Side-chain substitutions in a minibinder against cysteine dioxygenase

An exposed strand offers a binder backbone hydrogen bonds, but almost any extended chain can supply those, so recognition also depends on the side chains around it. At this site on cysteine dioxygenase, from unclassified Gammaproteobacteria, the binder faces a mixture of arginines, small polar residues and nonpolar surface, with a helix alongside.

Target sequence: MTLSFNGKQELIRRIDAVVDGDCAKTTTQCIRDVLCELMQEHLLDLPACVYDCPPDHYARRLIHKDPNRGYTIMAMTWGPGQATPLHDHCGMWCVEAVWEGQIEVTQYELTEVDDELYCLEPRTTMRAGIGSAGTLIPPHEYHTIRNPLADRAAVTIHIYSGEMCQCAIFRPQQGDWHRREQRELQLDEA

Starting binder, 63 residues: MKIELEEITKEEFEEKLSEHPVQFPEIQSNSFVEIDLKTDDGEIERYLMIRVGDEKRYFRIRE

Initially, the binder's second strand pairs with the target strand around R123 to R127, while the preceding loop, binder residues 20 to 28, reaches across neighboring strands to the helix. All structures and all effects of substitutions described here are inferred by computation, and none is measured. Each round modifies the running best, which at first is the starting binder.

Round 1 tests D36Q in the binder's second strand, where the aspartate forms a backbone hydrogen bond with target T125. Predicted binding drops. Glutamine preserves that bond, so the contacts do not explain the decline, although the lost negative charge may matter beside a strand bearing arginines.

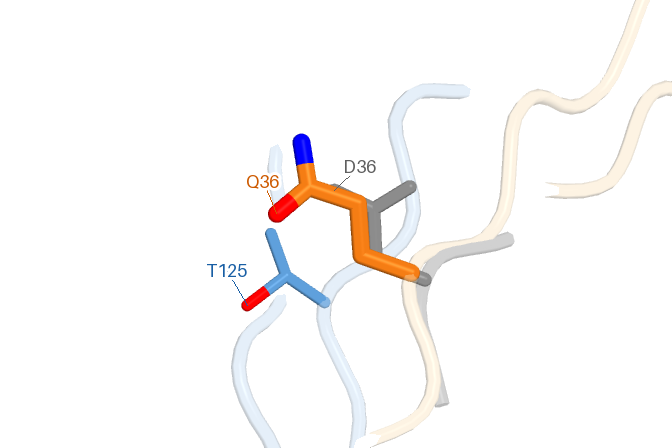
D36Q beside target T125, with the old side chain gray, the new one orange and target residues blue. These views use one predicted model apiece and draw its polar contacts as dashes; a bond that most other predictions lack is treated as absent in the text.

Round 2 tests H20D, replacing a loop histidine that rests against target T124. The substitution makes modelled binding weaker. The aspartate finds no stable partner, and binder P21 and V22 lose contacts with target Q107, R123 and T124. A short, charged side chain probably cannot support this end of the loop as the ring does.

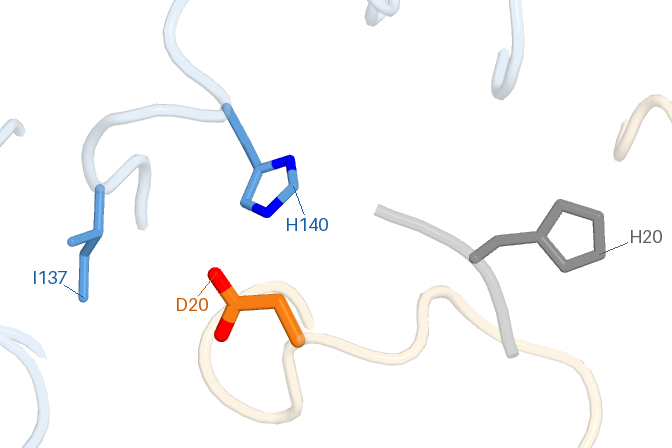
H20D with target I137 and H140, the old binder overlaid on the new pose.

Round 3 tests F32D in the second strand, where the phenylalanine lies over target G129. Swapped into the running best, the change impairs predicted binding. The aspartate only grazes target R127 to G129, and several loop contacts disappear. Glycine leaves the target backbone exposed, a surface that a flat ring is likely to cover better than a small carboxylate.

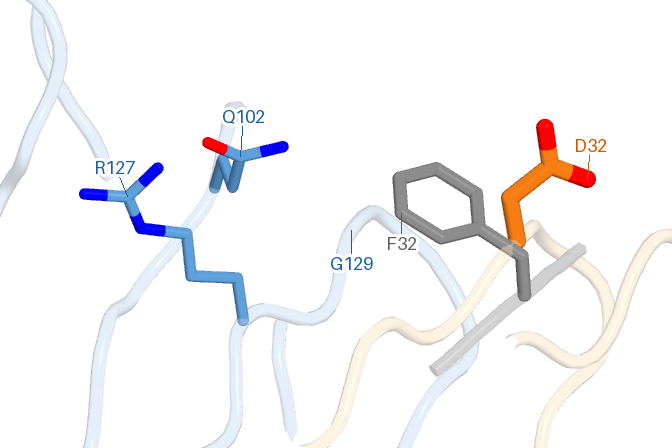
F32D with target Q102, R127 and G129.

Round 4 tests S31Y+F32D, changing both that phenylalanine and the serine that hydrogen-bonds to the backbone of target I130. Against the target, this form is predicted to perform far worse than the running best. Y31 touches I130 but gives up the hydrogen bond, and D32 again makes little contact. Since the decline exceeds that of F32D alone, tyrosine seems to add a penalty, perhaps through its bulk.

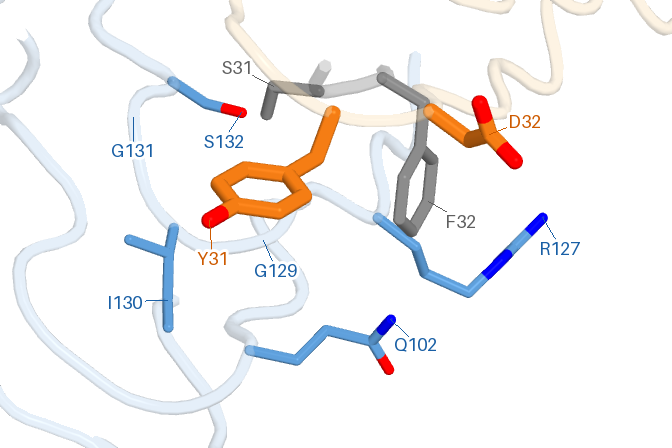
S31Y+F32D with target Q102, R127 and G129 to S132.

Round 5 tests Q23F+P25G in the loop, where Q23 contacts target T135 and L136, and P25 contacts target M126. With both in place, the binder underperforms the running best in the prediction. Neither new residue engages the target appreciably, and binder P21 and V22 lose contacts too. The ring may fit poorly or the glycine may loosen the loop, but the pair cannot separate these effects.

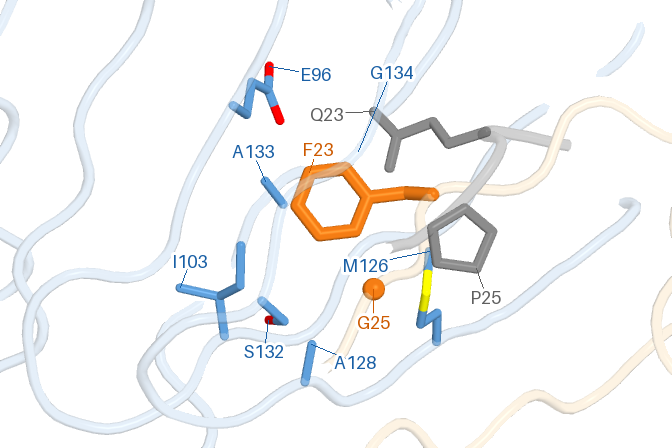
Q23F+P25G with target E96, I103, M126, A128 and S132 to G134.

Round 6 tests I27L+S31A. The loop isoleucine touches target S132, and the serine bonds to the backbone of target I130. The pair appears beneficial to predicted binding and becomes the running best. L27 stays against S132, A31 settles against target G131, and binder E34 gains a salt bridge with target R127, although F32 loses its contact with G129. The serine's hydrogen bond is evidently dispensable here, and a small side chain may let the strand sit more favorably, but neither substitution can be credited alone.

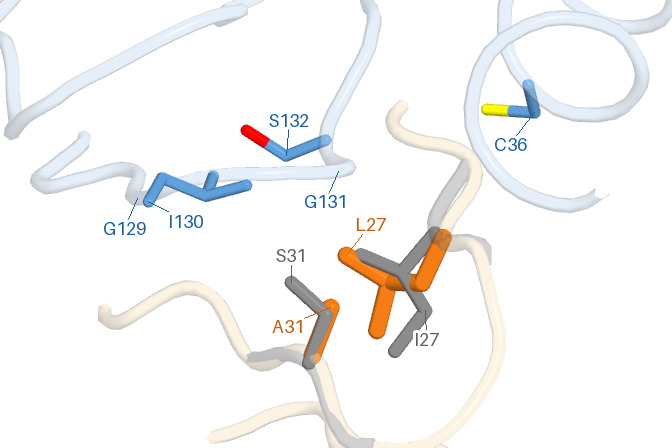
I27L+S31A with target C36 and G129 to S132.

Round 7 tests E26Y. This loop glutamate touches target R32 and C36, forms a backbone bond with A133, and lies near the like charge of D33. Computed binding drops. The tyrosine rests against R32, but the pose shifts and binder Q23 loses target G134 and T135. Accommodating the ring probably displaces the loop, outweighing any relief from charge repulsion.

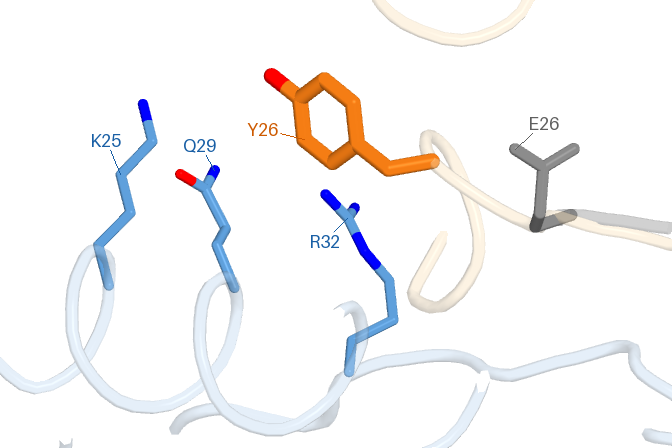
E26Y with target K25, Q29 and R32, the old binder overlaid on the new pose.

Round 8 tests L37Q, replacing a strand leucine that sits against target T124. This makes predicted binding much weaker. The glutamine scarcely reaches the target, binder K38 loses a hydrogen bond to R123, and E34 no longer lies against R127. Leucine likely covers the threonine's methyl group and steadies the paired strands, a role poorly suited to a polar amide.

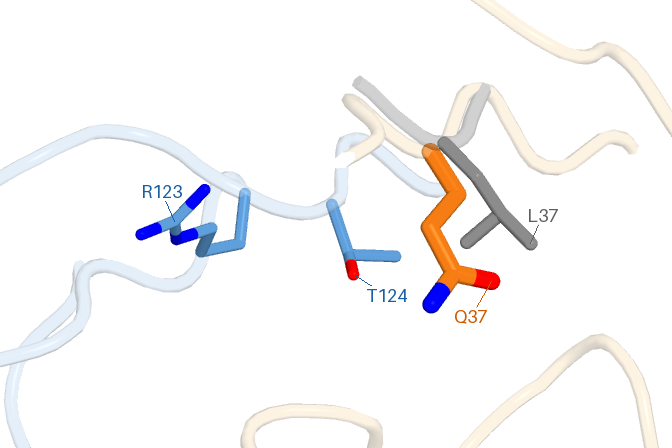
L37Q with target R123 and T124.

Round 9 tests P25A+E26D. The proline now only brushes the target, while the glutamate retains its contacts with target R32, C36 and A133. Introduced into the running best, the pair impairs modelled binding. D26 forms a salt bridge with target R32 and a hydrogen bond with Q29, yet the pose shifts and binder Q23 again loses G134 and T135. Attractive local bonds may not compensate for a rearranged loop.

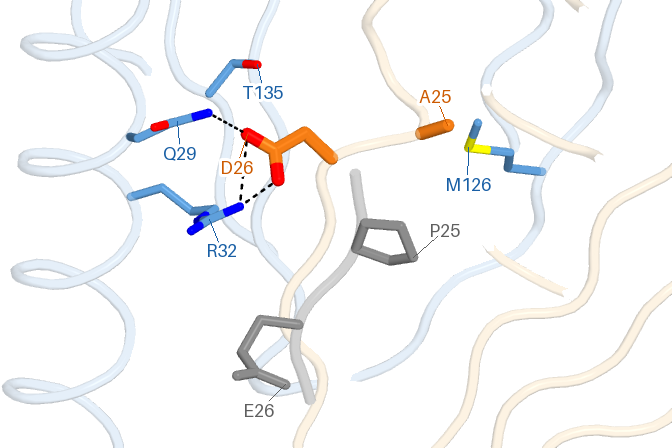
P25A+E26D with target Q29, R32, M126 and T135, the old binder overlaid on the new pose.

Round 10 tests E26D alone, shortening the same glutamate beside target R32 and D33. This form is predicted to perform better than the running best and is carried forward. The aspartate hardly contacts the target and is no longer close to D33, while binder P21 and V22 gain backbone hydrogen bonds to target T124 and Q107, respectively. Withdrawing from the helix plausibly lets the loop settle onto the strands. The comparison also implicates P25A in the previous round's decline, suggesting that proline shapes the loop even when it touches little.

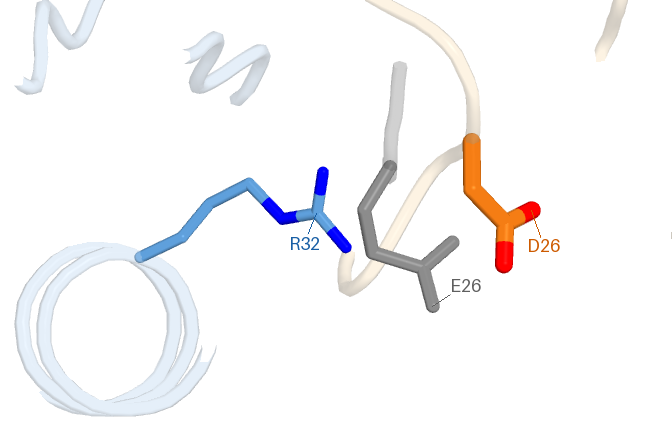
E26D with target R32, the old binder overlaid on the new pose.

Round 11 tests V33M+D40W. The strand valine contacts target M126 and A128, and the aspartate, in the loop beyond, forms a salt bridge with target R123. So modified, the binder is expected to underperform the running best by a wide margin. M33 keeps only M126, W40 cannot replace the salt bridge, and binder F32 loses its backbone bond with target G129. Either a poorer nonpolar fit or the missing charge could be responsible.

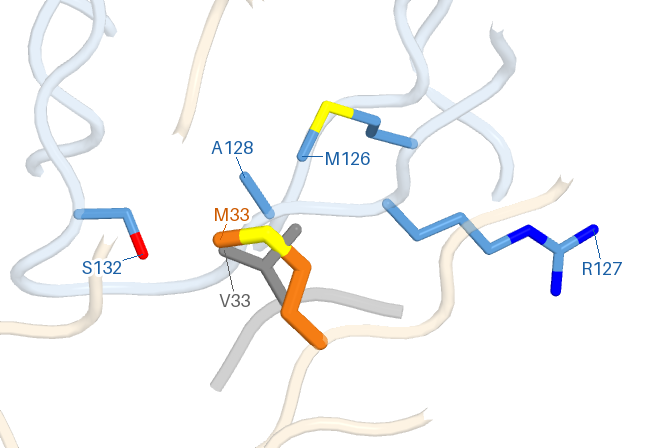
V33M with target M126, R127, A128 and S132.

Round 12 returns to D36Q, in a binder whose aspartate now forms a salt bridge with target R127 as well as the backbone bond with T125. The substitution appears strongly detrimental to predicted binding. The backbone bond survives, but the salt bridge and several loop contacts do not. Having a salt bridge to lose may explain why the penalty exceeds that of round 1.

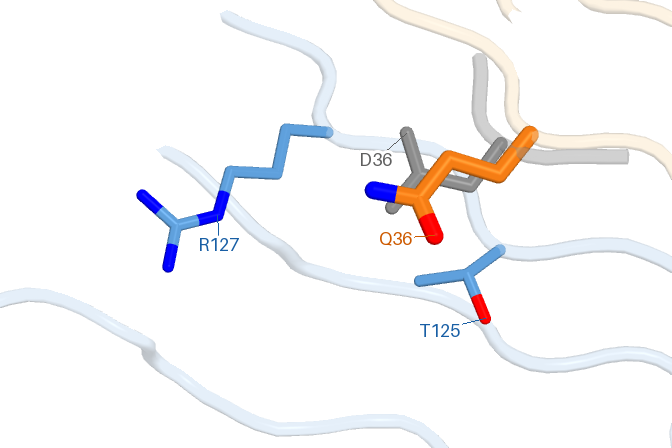
D36Q with target T125 and R127.

Round 13 tests H20R+Q28E. The histidine now touches and hydrogen-bonds to target R123, and the glutamine contacts target C36 on the helix. Predicted binding drops sharply. R20 makes only glancing contact, E28 has no steady partner, and binder P21 loses Q107 and T124. Each substitution may introduce repulsion, the arginine with target R123 and the glutamate with target D33, but their contributions are unresolved.

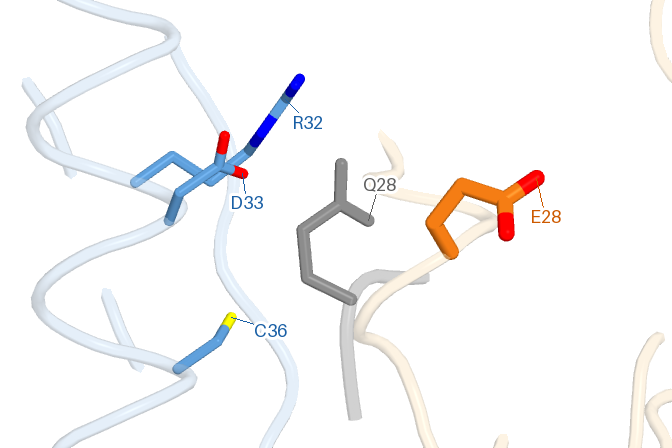
Q28E with target R32, D33 and C36.

Round 14 tests F32H. The phenylalanine now lies against target Q102 and G129, with a backbone bond to the latter. The substitution makes computed binding much weaker. Histidine merely skims the surface, the backbone bond is lost, and binder H20 and P21 also give up contacts. Aromaticity alone seems insufficient, since this ring is smaller and more polar.

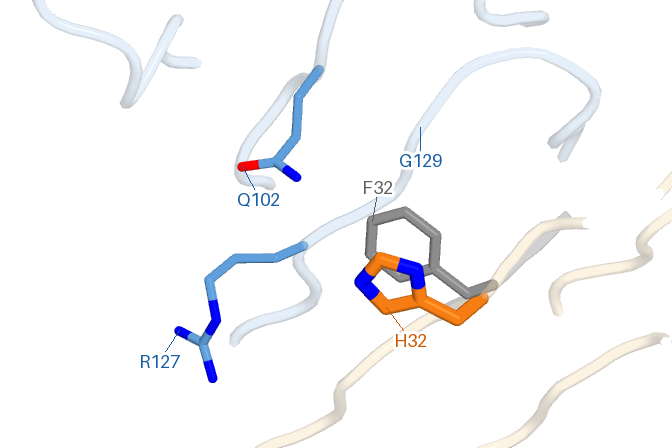
F32H with target Q102, R127 and G129.

Round 15 tests Q23G. The glutamine now hydrogen-bonds to target E96 and H143, touches V105, G134 and L136, and makes backbone bonds with Q107 and T135. Swapped into the running best, glycine severely impairs predicted binding. Almost the whole network vanishes, along with contacts from binder H20 and P21. The glutamine probably anchors the loop, its amide reaching polar partners while its methylenes meet nonpolar surface.

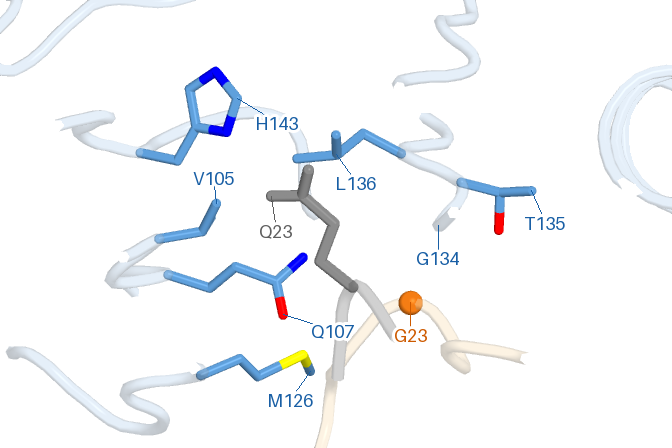
Q23G with target V105, Q107, M126, G134, T135, L136 and H143.

Round 16 tests F32W, replacing the ring that lies against target Q102 and G129. In the prediction, this form performs better than the running best and is retained. Tryptophan keeps those contacts and the backbone bond while extending over target R127 and A128, and binder F24 gains target V98 and V105. Together with the aspartate and histidine results, this suggests that the position rewards a broad, largely nonpolar ring.

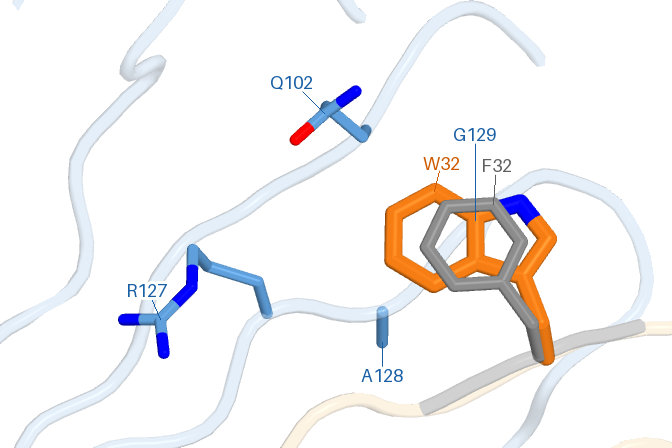
F32W with target Q102, R127, A128 and G129.

The best design overall carries E26D+I27L+S31A+F32W. Its interface is modelled with confidence, and its predicted binding is far better than that of the starting binder.

Final sequence: MKIELEEITKEEFEEKLSEHPVQFPDLQSNAWVEIDLKTDDGEIERYLMIRVGDEKRYFRIRE

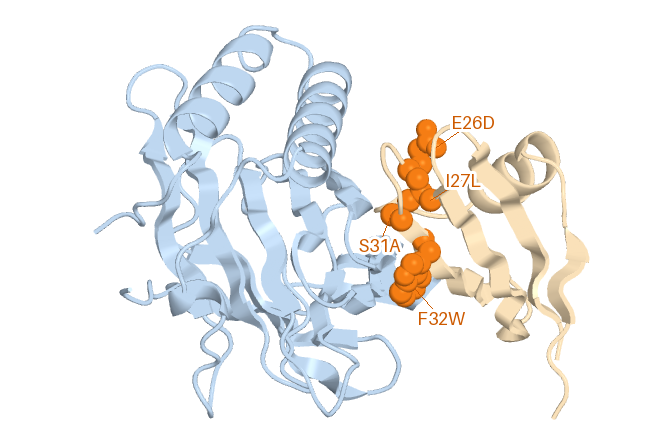
The final complex, with the target pale blue, the binder pale orange and side chains that differ from the start as orange spheres.

For this target, the predictions favor a binder strand paired along target R123 to G129, with a large aromatic at binder position 32 and leucine at 37 against target T124. Acidic side chains complement the target's arginines, with binder E34 and D36 meeting R127 and D40 meeting R123, although only D36 is tested alone. Binder V33 covers target M126 and A128, and a small residue seems preferable at 31.

In the loop, the predictions favor histidine at 20, glutamine at 23 to reach target E96 and H143, proline at 25 and a short aspartate at 26. Binder F24, never substituted, occupies the nonpolar patch around target V98, I103, V105 and M126. The changes to avoid are small polar residues at 32, a polar amide at 37, loss of charge at 36, aspartate at 20, removal of the side chain at 23, and tyrosine at 26 or, probably, 31.